# Single replacements in a minibinder against a CheY-like response regulator

The target was a response regulator with a CheY-like receiver domain and a winged-helix DNA-binding domain; the sequence used may represent only one domain. Its binding site combined a helical face, bearing both hydrophobic and acidic side chains, with a neighbouring proline-containing loop.

Target sequence: MPSILVIEDDDAIQSLVEDALNEGGFETAVASTGEEAVTLLKGGVATYRGLVTDINLLGRFNGWEVARAAREVDPSFPVVYMSGVAADEWRVQGVPNSIMLQKPFAPVQLVTAVSHLLNGCLSPKAPDAPSG

Starting minibinder, 84 residues: SRRRVRRYLEALLREIEEAKRADFSPEEKLEFLDIILGLAAFLRRRHEAAEAAGEGAAEDEAVTPEEIEALFREVERLAFLFAQ

Predicted complex (target, then binder):
Amino acid sequence: MPSILVIEDDDAIQSLVEDALNEGGFETAVASTGEEAVTLLKGGVATYRGLVTDINLLGRFNGWEVARAAREVDPSFPVVYMSGVAADEWRVQGVPNSIMLQKPFAPVQLVTAVSHLLNGCLSPKAPDAPSG
Amino acid sequence: SRRRVRRYLEALLREIEEAKRADFSPEEKLEFLDIILGLAAFLRRRHEAAEAAGEGAAEDEAVTPEEIEALFREVERLAFLFAQ
Repeated sequence: MPSILVIEDDDAIQSLVEDALNEGGFETAVASTGEEAVTLLKGGVATYRGLVTDINLLGRFNGWEVARAAREVDPSFPVVYMSGVAADEWRVQGVPNSIMLQKPFAPVQLVTAVSHLLNGCLSPKAPDAPSG
Repeated sequence: SRRRVRRYLEALLREIEEAKRADFSPEEKLEFLDIILGLAAFLRRRHEAAEAAGEGAAEDEAVTPEEIEALFREVERLAFLFAQ
């Protein structure tokens, strides 16, 4: 079963995110750095069905760059960002059709975001974020 | 584990304290309250299930059930006060 790849360097937050997604019916795999995440994605993106990533990560790559690496392999790869930054940066740096959850967020918000992105490929008529 | 739950509850207390420094609208305060209460409820449910299953390790004895309950109550109390 393809897993949601979770990228978070704080083990308490990582565990919470895993627990929330597992309760929502998703299997998870974890990476603590952007470099580790990119290595995992290049090693087999088909192993994963989506990405949940913090923006500020240890290592060479931040969450913006990890998401772009995933999209180079799969242009429609589902991406959820966990962010302490304002939505303006997400509008500039975020990959298209991603979701940003501003910290703090409730566990149900995370599960809903992931579910929406996975279901969104099957429902092209759904209202999207404003694009003009 | 109780240590992990404590760490998260302490982080929530810090989030509430930092939120006091932000200029939240009344609507934003209610949204923040709902988020914090949702997180606390999620953590409480998982903590109680683990305790009922007898999953207390020796490491978890350094953090008492009473300390965890006090932290849950403090998070909830401070979140409500912030939203008023």

All structures and binding effects described here were predicted by computation, and none was measured.

The starting design met the target with two helices. On binder helix 1, R4 touched target A12, R7 formed salt bridges with target D10 and D11, and Y8 lay against target A12, I13 and L16. On helix 2, F32, I35 and L39 together covered the target segment from P104 to P107, while F42, R45 and R46 faced the region around target D19 and E23. Each trial made one replacement in the best design so far, termed the parent, and was compared with it.

## Trial 1: F42I

With F42I, the binder ended up with far worse predicted binding. In the parent, F42 on helix 2 lay among target L16, D19, A20, E23 and P107, whereas the variant could not be placed reliably on the target. The smaller, β-branched isoleucine probably could not span the surface covered by the flat ring. F42 was kept.

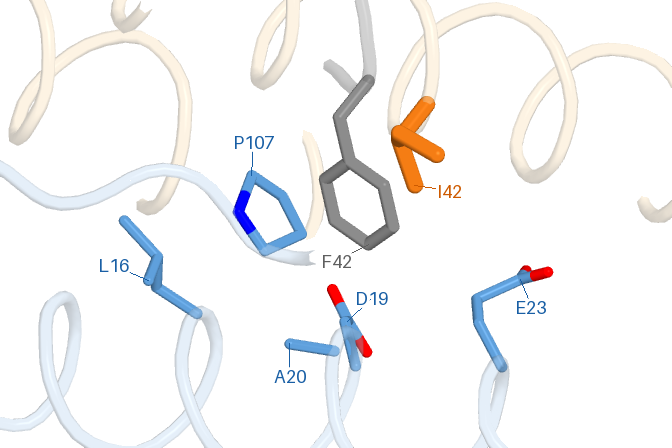
Binder F42I beside target L16, D19, A20, E23 and P107, with the old side chain in gray, the new one in orange and target residues in blue. Dashes in these pictures mark polar contacts in a single prediction; a bond that most other predictions lack is treated as absent in the text.

## Trial 2: R46W

The takeaway for R46W was that modelled binding deteriorated sharply. Binder R46, on helix 2, had rested against target D19 and formed a salt bridge with it. No dependable binding mode emerged with tryptophan, which is bulky and uncharged and was presumably a poor partner for this acidic patch. The parent was retained.

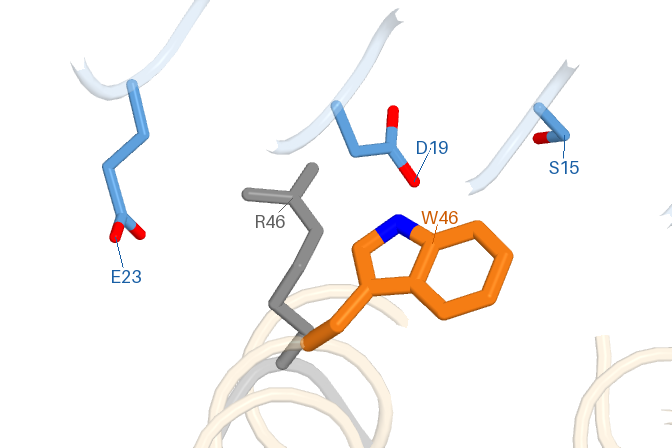
Binder R46W, overlaid on the parent's pose, with target S15, D19 and E23.

## Trial 3: E15I

The replacement E15I was made, and the computed outcome was a steep decline in binding. Binder E15, on helix 1, only grazed target P104, and the variant's position on the target was uncertain. So slight a contact did not explain the size of the effect. The replacement was discarded.

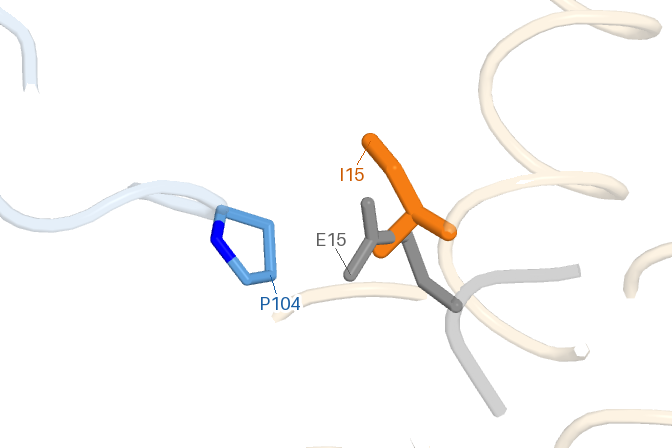
Binder E15I next to target P104.

## Trial 4: L43F

In terms of predicted binding, L43F made the binder far inferior to the parent. Binder L43, on helix 2, had made only marginal contact with target L16, and the variant gave no well-defined complex. The larger ring may have disturbed packing between the binder's own helices, although the target contacts could not establish this. L43 was kept.

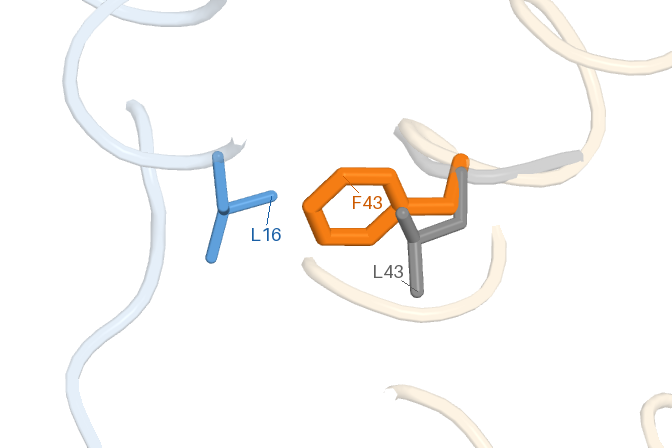
Binder L43F, superimposed on the parent's pose, with target L16.

## Trial 5: E15L

Given E15L, binding was expected to be greatly diminished. The parent's glutamate lay at the fringe of target P104, and leucine, like isoleucine, left the binder without a reliable placement. Because leucine suits helices well, β-branching could not account for both results. A polar or charged side chain may have been needed at this position, and E15 was kept.

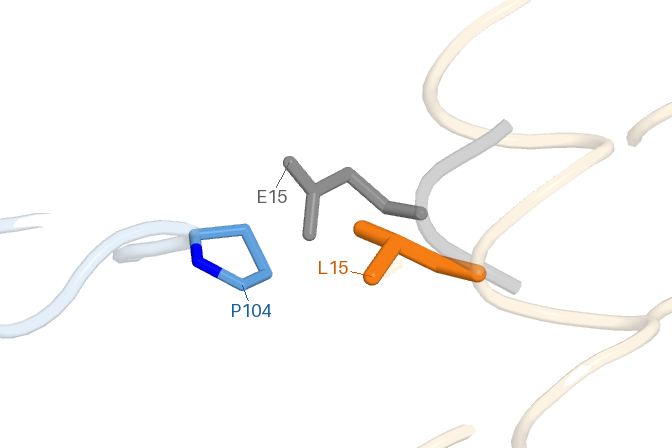
Binder E15L next to target P104.

## Trial 6: L39W

As for L39W, the binder ended up with worse modelled binding. Binder L39 occupied the middle of the helix 2 interface, touching target L16 on one side and target F105, A106 and P107 on the other. The variant's docking was unresolved. Tryptophan preserved the hydrophobic character but was probably too large for this space, and it was not carried forward.

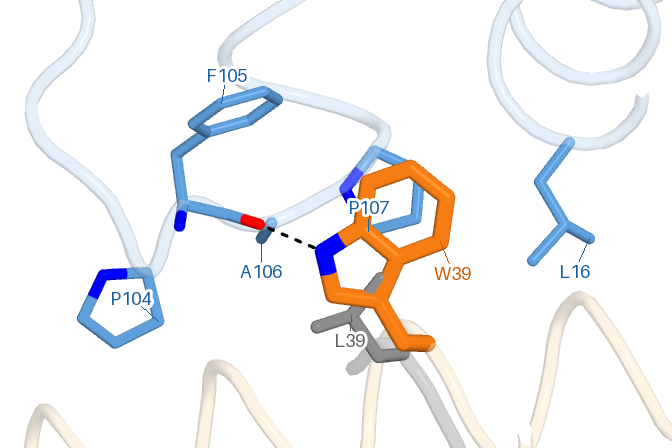
Binder L39W among target L16, P104, F105, A106 and P107.

## Trial 7: R45P

For R45P, the finding was that predicted binding deteriorated. Binder R45 had formed a salt bridge with target E23, and no trustworthy complex was obtained with proline. Proline lacks a backbone amide hydrogen and tends to break helices, so distortion of helix 2 near binder F42 and R46 may have mattered more than the lost charge. The parent was retained.

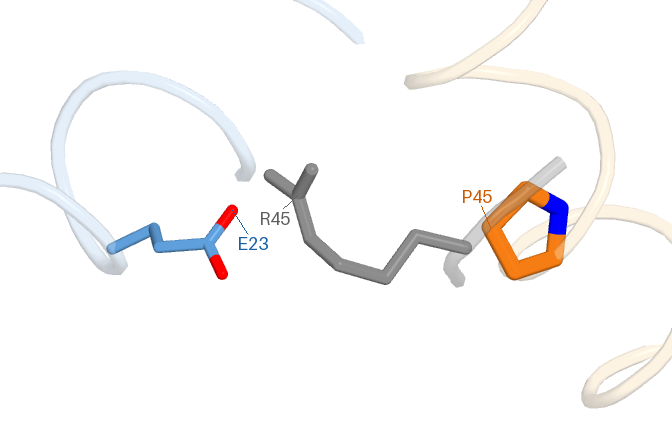
Binder R45P opposite target E23.

## Trial 8: F42H

F42H was introduced, and the outcome was a large decline in computed binding. The phenyl ring had reached from target L16, D19, A20 and E23 across to target P107, but the histidine variant found no clear position. Together with F42I, this suggested that neither a ring nor hydrophobicity alone sufficed, and that the site favored a large, nonpolar ring. F42 again stayed.

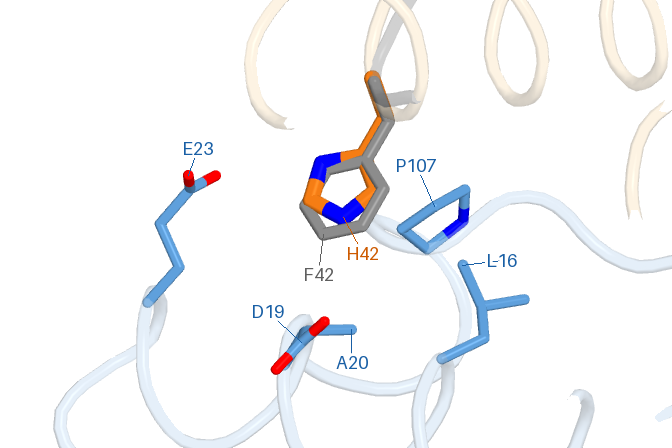
Binder F42H, overlaid on the parent's pose, with target L16, D19, A20, E23 and P107.

## Trial 9: Y8Q

In terms of binding the target, Y8Q was predicted to make the binder far superior to the parent. On helix 1, tyrosine had lain against target A12, I13 and L16. Glutamine kept the contact with L16 and formed hydrogen bonds to target S15 and D19. Elsewhere, binder R4 gained a hydrogen bond to the backbone of target S15, binder R14 gained a salt bridge with target D10, and binder F42 lost contact with target L16.

The slimmer amide, which can both donate and accept hydrogen bonds, probably let helix 1 settle against the polar groups of the target helix. The Y8Q variant became the parent.

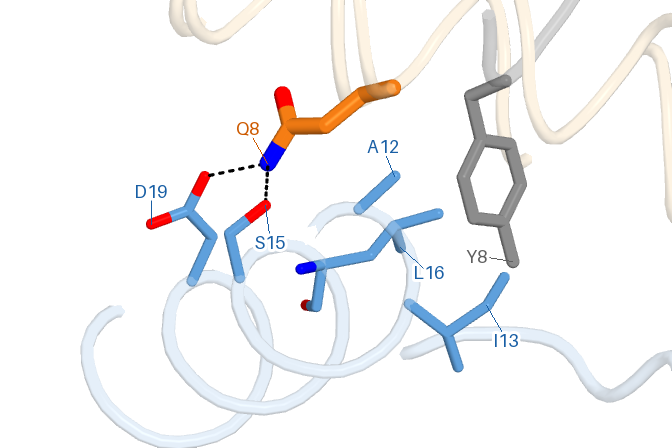
Binder Y8Q with target A12, I13, S15, L16 and D19.

## Trial 10: Q8S

Given Q8S, the expectation was for much weaker binding than in the new parent. Binder Q8 had hydrogen-bonded to target S15 and D19 while touching target L16, whereas the serine variant could not be positioned with confidence. Serine is also polar, but it was probably too short to reach the same partners. Q8 was kept.

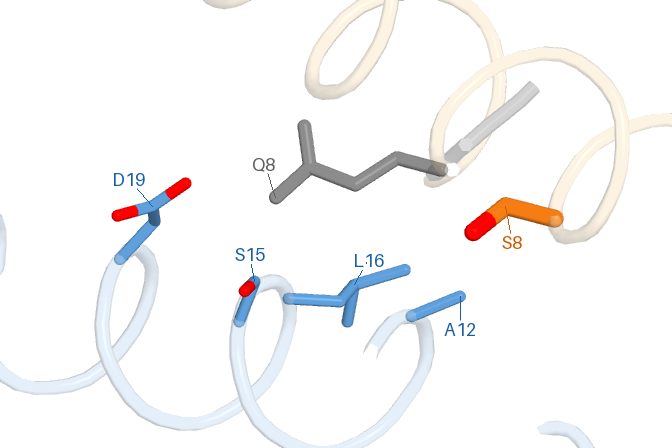
Binder Q8S with target A12, S15, L16 and D19.

## Trial 11: A11Y

With A11Y, the binder ended up with better predicted binding. Alanine at this helix 1 position had scarcely reached target A12 and I13, while tyrosine lay against target I13 and L16. Binder R4 also gained a salt bridge with target E18, and binder E15 came to rest on target P104. The ring apparently filled space that alanine had left open over a hydrophobic patch. The replacement was carried forward, making Y8Q+A11Y the parent.

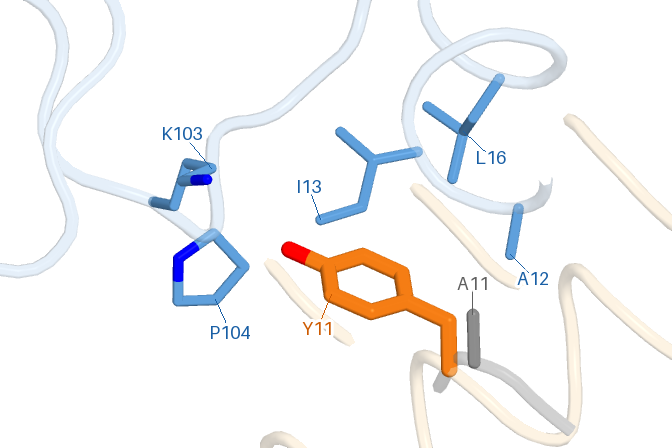
Binder A11Y with target A12, I13, L16, K103 and P104.

## Trial 12: I36K

The takeaway for I36K was a severe deterioration in computed binding. Binder I36, on helix 2, only brushed target P104, and the lysine variant had no dependable binding mode. Isoleucine may have supported the binder's hydrophobic core, where a charge would be costly to bury. I36 was kept.

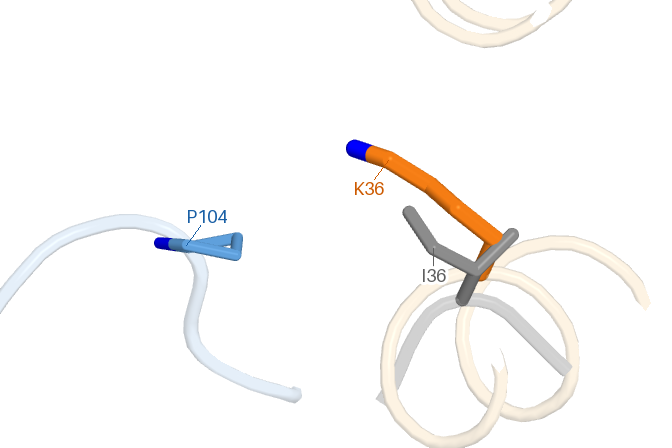
Binder I36K near target P104.

## Trial 13: R45Y

The replacement R45Y was made, with essentially no change in predicted binding. The salt bridge from binder R45 to target E23 gave way to a glancing contact between tyrosine and the same residue. The ion pair therefore seemed dispensable in this parent, consistent with a backbone effect in the earlier R45P trial. Tyrosine offered no clear advantage, and R45 remained.

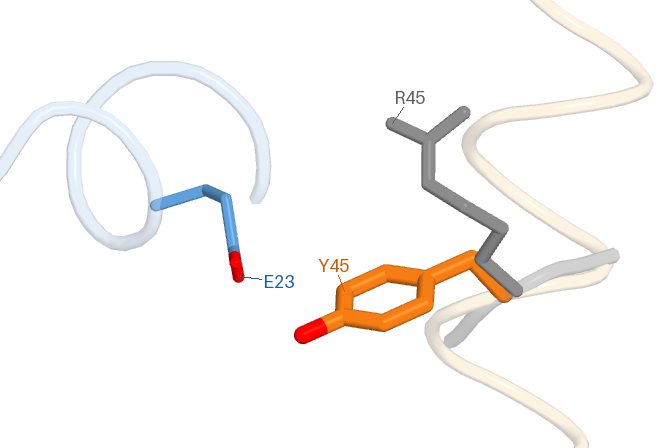
Binder R45Y opposite target E23.

## Trial 14: I36Q

In terms of modelled binding, I36Q left the binder far inferior to the parent. Glutamine, like isoleucine, made minimal contact with target P104. Binder Q8 even gained a hydrogen bond to the backbone of target S15, and binder Y11 gained contact with target A12, so the contacts did not explain the decline. That both lysine and neutral glutamine fared poorly suggested a need for hydrophobic packing at position 36. The parent was retained.

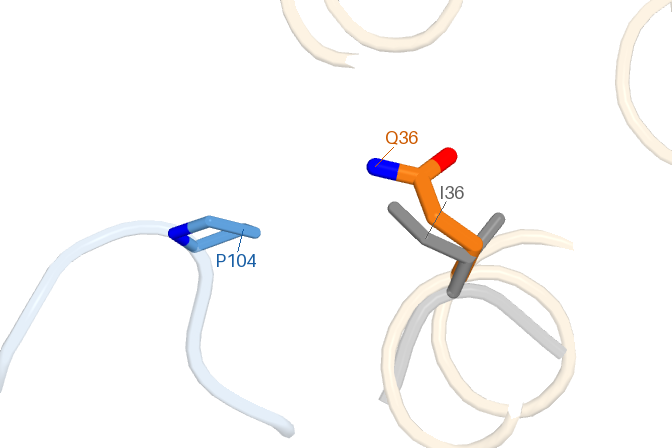
Binder I36Q near target P104.

## Trial 15: F42H

Given F42H, this time in the Y8Q+A11Y parent, binding was expected to be greatly diminished. Phenylalanine had touched target D19, A20, E23 and P107, while histidine engaged only E23, through packing and a hydrogen bond. Binder R4 also lost its hydrogen bond to the backbone of target S15 and its salt bridge with target E18. The new polar contact apparently could not make up for the broad coverage of the phenyl ring. F42 was kept.

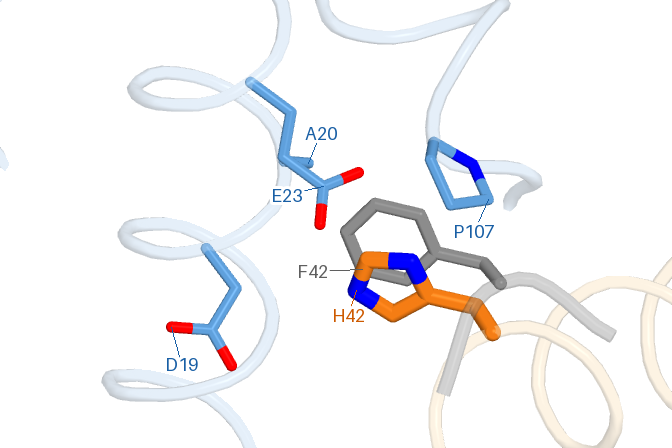
Binder F42H with target D19, A20, E23 and P107.

## Trial 16: R7A

As for R7A, the binder was predicted to bind about as well as before. Binder R7, on helix 1, had paired with target D10 and D11 in the starting design, but in this parent it merely skimmed target A12, as did alanine. There was probably little interaction left to lose. The replacement was not adopted.

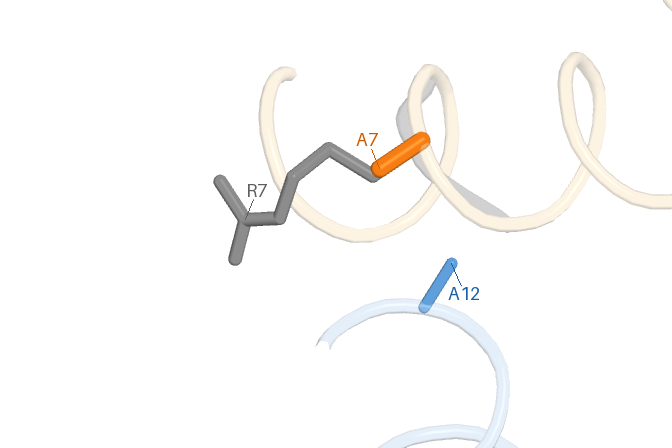
Binder R7A beside target A12.

## Trial 17: I35F

For I35F, the finding was that modelled binding deteriorated greatly. On helix 2, isoleucine had covered target P104 and F105, and phenylalanine extended this to target A106. Binder Q8 gained packing and a backbone hydrogen bond with target S15, and binder Y11 reached target A12. However, binder E15 and F32 both lost their packing against target P104. The larger ring may have wedged these residues away from the loop, at a cost that the added contacts did not repay. I35 was kept.

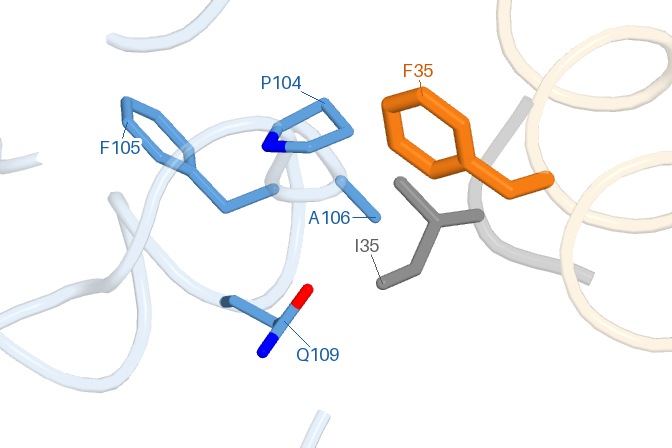
Binder I35F with target P104, F105, A106 and Q109.

## The resulting design: Y8Q+A11Y

The best design of the series carried Y8Q+A11Y. Its predicted binding was far better than that of the starting design, and its interface was modelled with confidence.

Final sequence: SRRRVRRQLEYLLREIEEAKRADFSPEEKLEFLDIILGLAAFLRRRHEAAEAAGEGAAEDEAVTPEEIEALFREVERLAFLFAQ

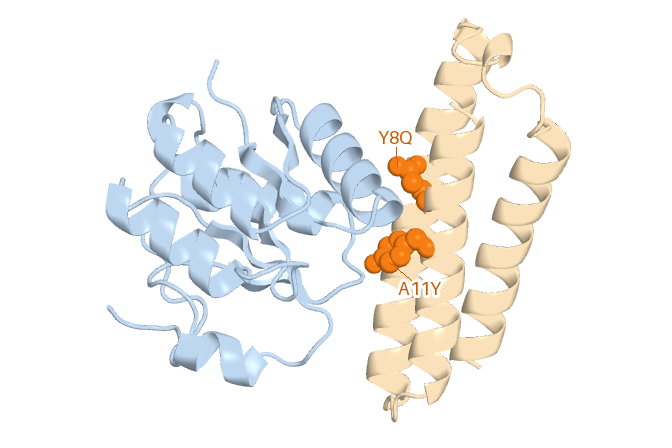
The whole final complex, with the target in pale blue, the binder in pale orange and the side chains introduced by Y8Q+A11Y as orange spheres.

## What the predictions favored against this target

On binder helix 1, the predictions favored a polar side chain at position 8 long enough to reach target S15 and D19, with glutamine far ahead of tyrosine or serine. At position 11, they favored tyrosine over alanine to cover target I13 and L16. Arginines flanked these positions, with binder R4 pairing with target E18 and D19 and binder R14 with target D10, although neither was tested by replacement.

On helix 2, they favored hydrophobic side chains of closely matched size: I35, alongside the untested F32, on the loop at target P104; L39 between target L16 and P107; and the nonpolar ring of F42 across target D19, A20, E23 and P107. Arginine was preferred to tryptophan at binder position 46, opposite target D19. The charges of binder R7 and R45 each appeared dispensable in the final design.

The predictions argued against larger aromatics at binder positions 35, 39 and 43, smaller or more polar residues at 42, and proline within helix 2. They also disfavored aliphatic replacements of binder E15 and polar replacements of binder I36, showing that a residue with little target contact was not necessarily free to change.